Q: The target is a DUF1456 family protein from Ferrimonas, possibly a single domain of it.

Target sequence: MINNDVLRMVRDLLEYDDATMTDVFALAEHTIDVDTVHAMLLTNGDQNYQKCDDELLATFLNGLINKLRGKKEGALPLAETHINNNGVFMKLRIALNLQAEQVLETLALGGVELSKHELSAFFRKPNNKHYRDCNDATLVAFLRGAALR

Starting binder: MSYFDKYSFDELDDMLDAYFDYAEEHGLDSDLLDDIDEALLRLSEIAEYGDTPQRPVEEQYFNEKLERLERIMQ

A model of the two together, with the target as the first chain:
Amino acid sequence: MINNDVLRMVRDLLEYDDATMTDVFALAEHTIDVDTVHAMLLTNGDQNYQKCDDELLATFLNGLINKLRGKKEGALPLAETHINNNGVFMKLRIALNLQAEQVLETLALGGVELSKHELSAFFRKPNNKHYRDCNDATLVAFLRGAALR
Amino acid sequence: MSYFDKYSFDELDDMLDAYFDYAEEHGLDSDLLDDIDEALLRLSEIAEYGDTPQRPVEEQYFNEKLERLERIMQ
């Protein structure tokens, strides 16, 4: 699963058009033209496809948090230059304002059943010995379940 | 008395990590620990992504749960 797949699944989940997706980037103080956003929403086989790198995905997800949670007092965190599935999952959970029980229900709707303990392992610091890598299937299940809520 | 007056988020995370190790080593149920860990995660979200009026309520919940855990572990 590539970063562009995450963008498309979030667009589909929230039913955003290209202009709205562009505004999400702007909420993270990143100006991007709508044609670039459109190109990143194309499939990898399209002639006009444009890759979304990790920093750009993290920027989008920070903007999504601001859009869905409202911009709060305090500095917006800088976007990570590298982001894995755990980081993507964390930002999506924050944006959608879901607690552990709701995340587990969302995963179950998407076909993945985890215990609360297994879920918490995704959100620990990467250097924690109880940290667990989130695989693509789990992240996809969360996004599919979120669309079904 | 708040654990947040004595400890940083990193220190509390380390304390919870040690309690998880102990529970795993002794085959103990982790339900209370999972609740405490989730509360610390919510508080770190408030600190990182914006302050909310719910921070005192979340801190009280965390403090009550961790106090209970520490009494059980004595």

A: All structures here, and all gains, losses or ties in binding, are computational estimates rather than measurements.

Q: Is changing the binder with D10H and F20S an upgrade?

A: No, a large predicted downgrade. In the binder's first helix, D10 forms a salt bridge with target K125, and F20 rests against target H117, R124 and H130. The variant has no reliable pose, but losing either the charge or the ring could matter.

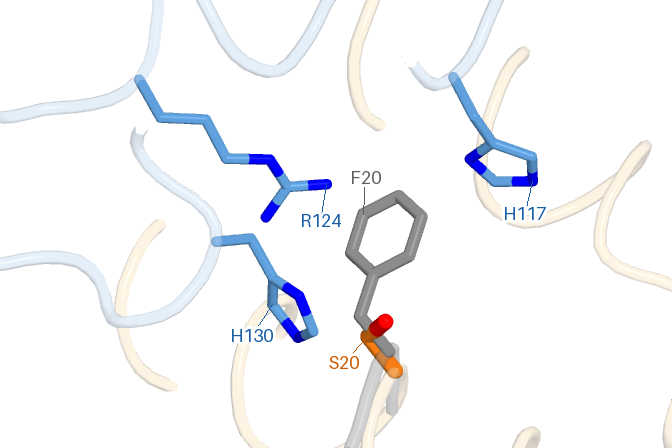
F20S beside target H117, R124 and H130, with the old side chain gray, the new one orange and target residues blue. Throughout, dashed lines are the polar contacts of just the one model drawn; the text counts only contacts that most of the models share.

Q: Should D34R with E38D keep, gain or lose binding?

A: It is expected to lose binding. In the second helix, D34 hydrogen-bonds to target H117 and lies against K116, while E38 pairs with target R93. The new placement is uncertain; arginine may repel K116, and the shorter aspartate may miss R93.

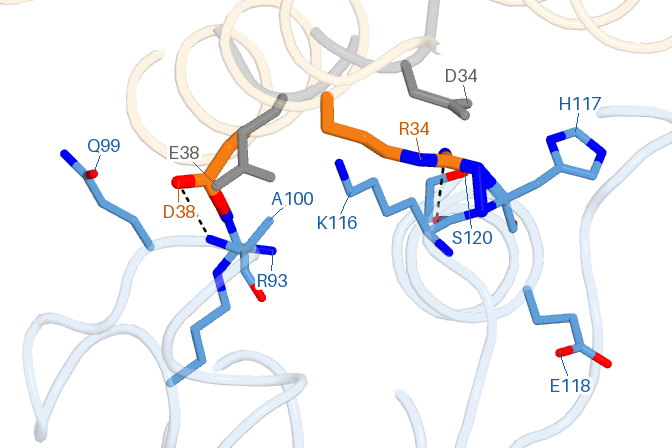
D34R and E38D near target R93, K116 and H117.

Q: What are L41K and E45D likely to do to binding?

A: They are predicted to diminish it. Further along that helix, L41 touches target M90 and F123, and E45 touches M90 and I94. No dependable pose emerges, though lysine's charge seems ill suited to this greasy patch.

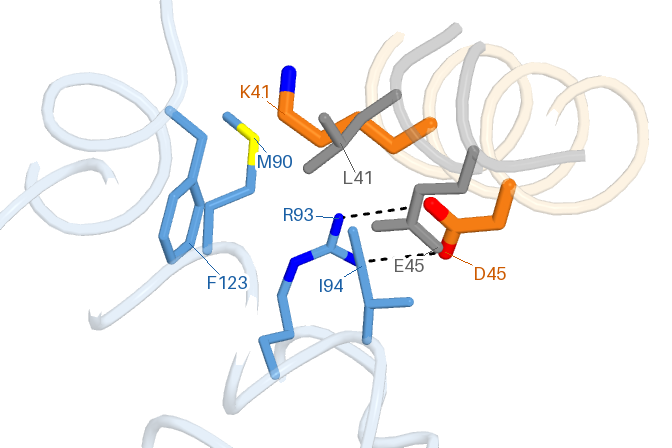
L41K and E45D with target M90, I94 and F123.

Q: Does the variant with F20N, D35E and Y49F bind more tightly than the incumbent?

A: No, it is predicted to bind less tightly. It removes the ring at 20, lengthens the acid paired with target K116, and strips the hydroxyl from Y49, which lies on target I65, P77 and I94. Its pose is unresolved, and no change can be singled out.

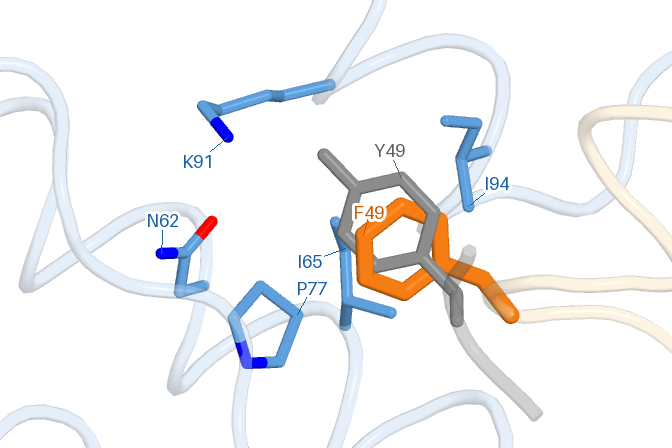
Y49F among target I65, P77 and I94.

Q: What happens to affinity with L41W and Y49G?

A: Predicted affinity falls sharply, and the binder has no clear placement. Tryptophan may crowd target M90 and F123, while glycine gives up tyrosine's hydrophobic surface and tends to loosen helices.

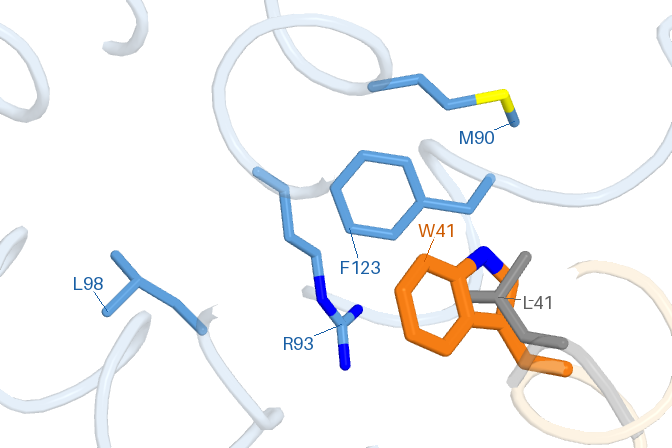
L41W near target M90 and F123.

Q: Are D21V, E24P and D51N together an upgrade?

A: No, a steep downgrade in the predictions, with no trustworthy pose. Valine cannot reproduce D21's salt bridge to target K129 or its side-chain hydrogen bonding near H130. E24 and the loop residue D51 only graze the target, but proline at 24 may disrupt the first helix.

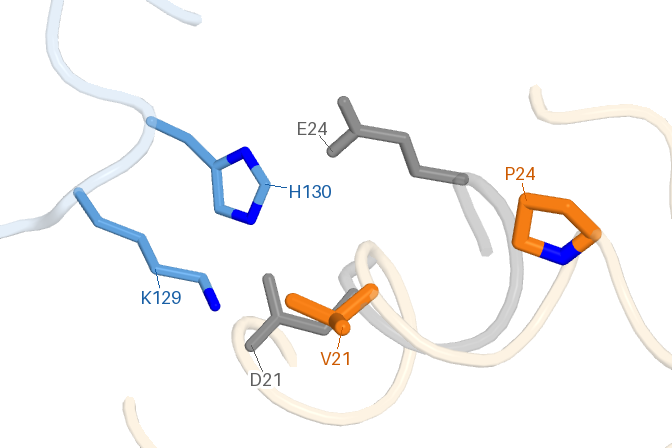
D21V and E24P, overlaid on the earlier pose, near target K129 and H130.

Q: Is D10I with Y49E expected to keep, gain or lose binding?

A: It is expected to lose a great deal. Isoleucine cannot pair with target K125, and glutamate puts a charge where a ring met hydrophobic residues. Either could contribute, though the new contacts are unknown.

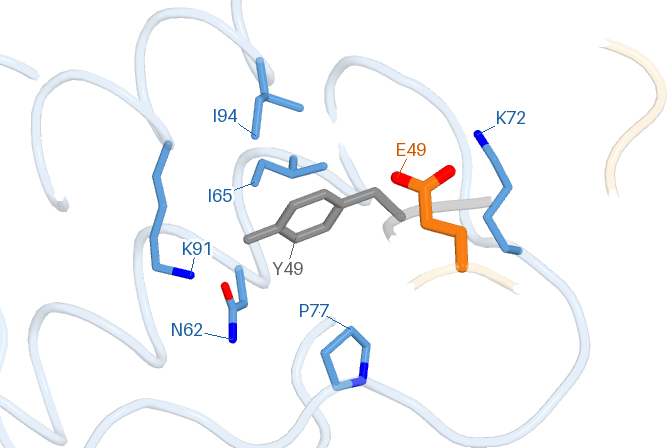
Y49E with target I65, P77 and I94.

Q: What's the likely effect of D21S and D35E?

A: The variant is predicted to bind more weakly, and its pose is uncertain. Serine forfeits the charge pairing with target K129, while glutamate stays acidic but may meet target K116 differently.

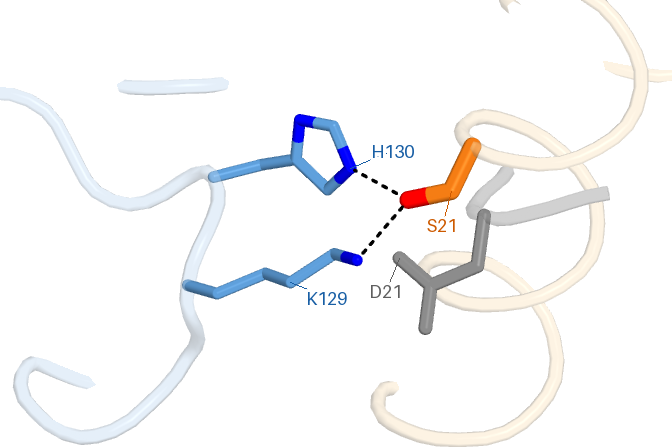
D21S beside target K129 and H130.

Q: Does the D37H and D51N variant bind more tightly than the incumbent?

A: Yes, far more tightly by prediction, and it becomes the incumbent. In the second helix, D37's salt bridge to target R124 gives way to a histidine that hydrogen-bonds to S120 and nestles against S120, F123 and R124. N51 brushes target R69 instead of K72, and binder E45 gains a salt bridge to R69. The ring's combination of packing and polarity plausibly helps, though neither change is tested alone.

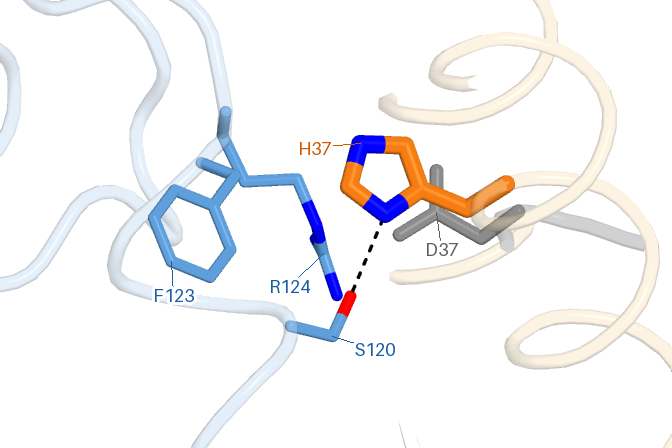
D37H against target S120, F123 and R124.

Q: What happens to affinity when F9L, F20Y and E45A are added?

A: Predicted affinity rises, so all three carry forward. Y20 keeps phenylalanine's packing and adds a hydrogen bond to target S120, presumably through its hydroxyl. A45 loses the bridge to target R69 but still touches I94, and position 9 makes no lasting contact either way. Binder D13, D17 and E24 gain salt bridges, while D21 and E38 lose backbone hydrogen bonds. The credit cannot be divided.

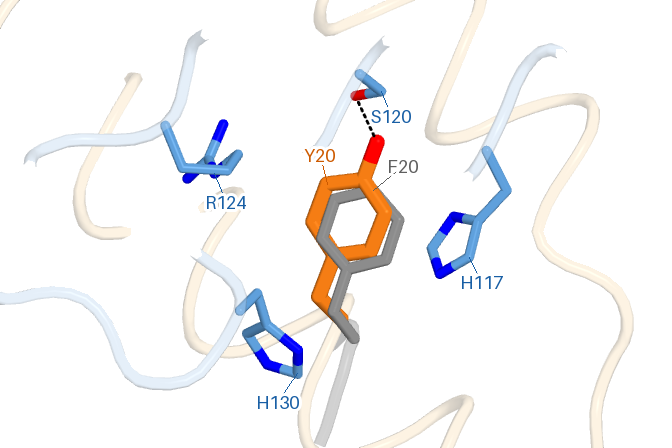
F20Y with target H117, S120, R124 and H130.

Q: Is D31Y with L41I an upgrade?

A: No, a predicted downgrade. D31, in the second helix, bridges to target K116, whereas tyrosine finds no steady partner. I41 still meets target M90 and F123, so the lost bridge is the more visible suspect, though isoleucine's shape could also matter.

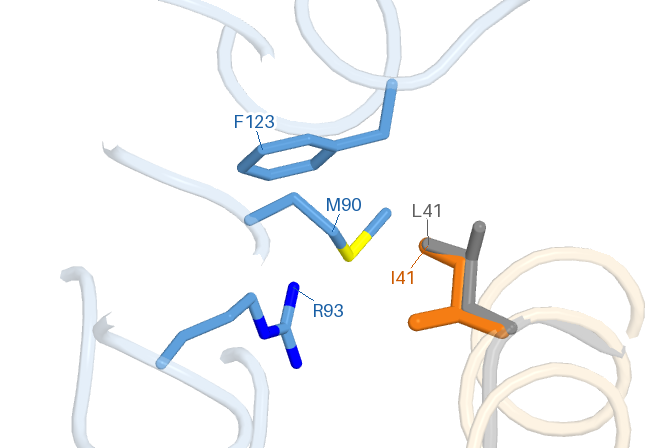
L41I against target M90 and F123.

Q: Should D13P with E38L keep, gain or lose binding?

A: It is predicted to lose heavily. D13, in the first helix, bridges to target R124 and K125; proline merely skims K125 and may bend the helix. L38 touches target A100, K116 and S120 but cannot pair with R93. Binder Y20, S30 and H37 also shed contacts, suggesting that added greasy contact does not repay the losses.

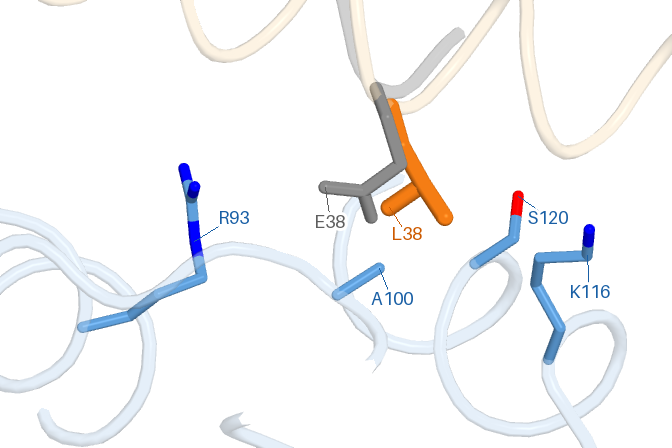
E38L near target R93, A100, K116 and S120.

Q: What are L16F, E48R and Y49R likely to do?

A: They are expected to diminish binding greatly, leaving no credible pose. L16 hardly reaches target R124. E48 makes a backbone hydrogen bond with target K72 and touches P77, and the incumbent's Y49 hydrogen-bonds to target K91. Arginines may be unwelcome near those lysines.

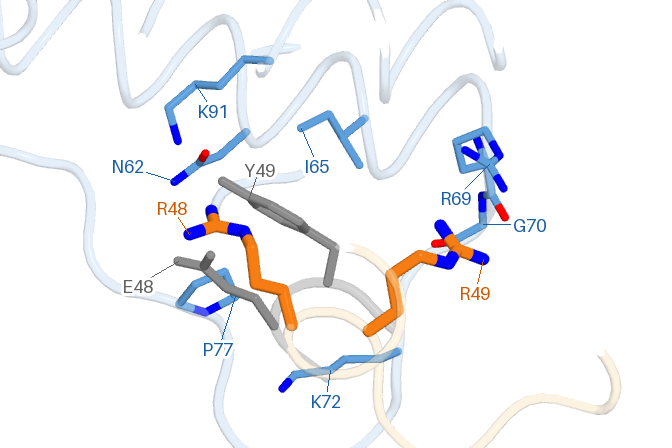
E48R and Y49R, overlaid on the earlier pose, near target K72, P77 and K91.

Q: Does D21W with E48D bind more tightly than the incumbent?

A: No, far less tightly in the modelling, and its placement is unclear. Tryptophan replaces the acid facing target K129 with uncharged bulk, and a shorter residue at 48 may lose touch with target P77.

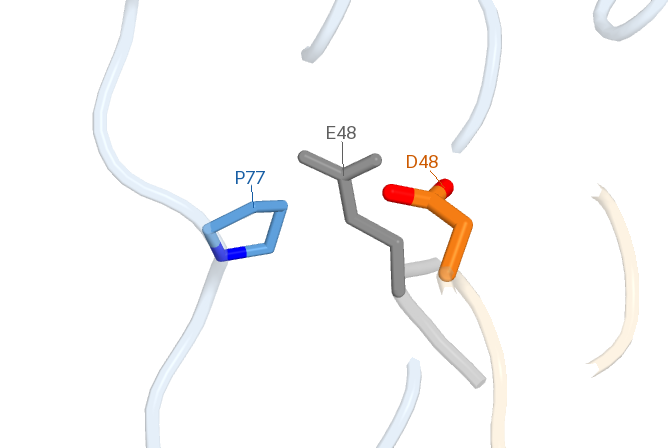
E48D, overlaid on the earlier pose, beside target P77.

Q: What happens to affinity with E38R, A47G and Y49K?

A: Computed affinity drops steeply. Without a settled pose, the reasons are conjecture: arginine reverses the charge facing target R93, lysine removes the ring at 49, and glycine may destabilize the helix where A47 grazes target K72.

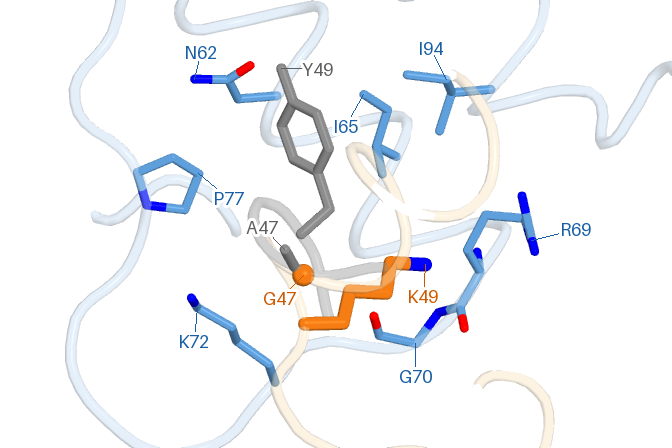
A47G and Y49K, overlaid on the earlier pose, near target I65, K72, P77 and I94.

Q: Is D10E with D34S an upgrade?

A: No, a major predicted downgrade. The incumbent's D10 only brushes target K125, and E10 has no stable contact. S34 still touches target K116 but loses aspartate's hydrogen bonds to H117, and binder D31's bridge to K116 goes too. That points toward position 34 without isolating it.

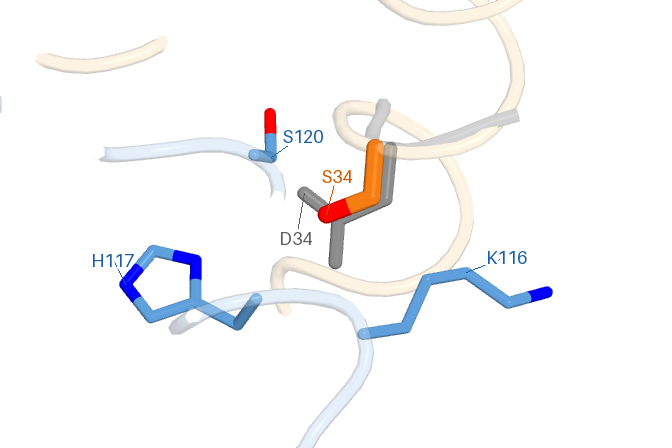
D34S near target K116, H117 and S120.

Q: Is T52G with E58I expected to keep, gain or lose binding?

A: It is expected to gain, and both changes are kept. Neither position 52, in a loop, nor 58, in the third helix, steadily touches the target before or after. Binder D10 regains its bridge to target K125, and D21 and E38 recover backbone hydrogen bonds with target H130 and A100. Any effect is presumably indirect; the contacts do not show how it arises.

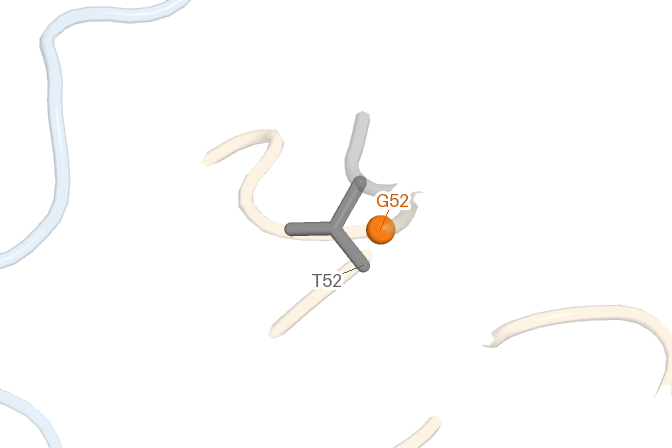
T52G, with no target residue close enough to draw.

Q: Which design is best overall?

A: This last variant, which carries F9L, F20Y, D37H, E45A, D51N, T52G and E58I. It is predicted to bind far better than the start, with a confidently modelled interface.

Final binder: MSYFDKYSLDELDDMLDAYYDYAEEHGLDSDLLDDIHEALLRLSAIAEYGNGPQRPVIEQYFNEKLERLERIMQ

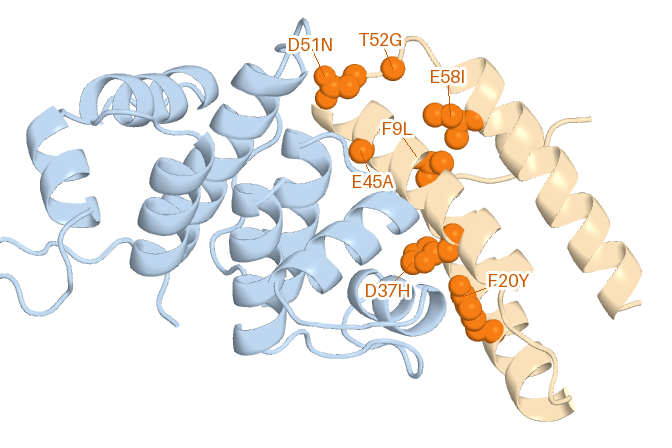
The final complex, with the target pale blue, the binder pale orange and side chains differing from the start as orange spheres.

Q: What does this target want from a binder?

A: The predictions favor acids facing its basic residues. In the binder's first helix, D10, D13, D14 and D17 meet target R124 and K125, while D21 and E24 meet K129. In the second, D31 and D35 meet K116, D34 hydrogen-bonds to H117, and E38 pairs with R93.

They also favor rings that both pack and hydrogen-bond: binder Y20 and H37 around target S120 and R124, and Y49 on target I65, P77 and I94, reaching N62 and K91. Leucine at 41 suits target M90 and F123, and alanine suffices at 45.

They disfavor variants that remove the rings at 20 or 49, replace the acids at 21, 31, 34 or 38, put charge or great bulk at 41, or bring proline into the first helix. Since every variant combines changes, these preferences for individual positions remain inferences.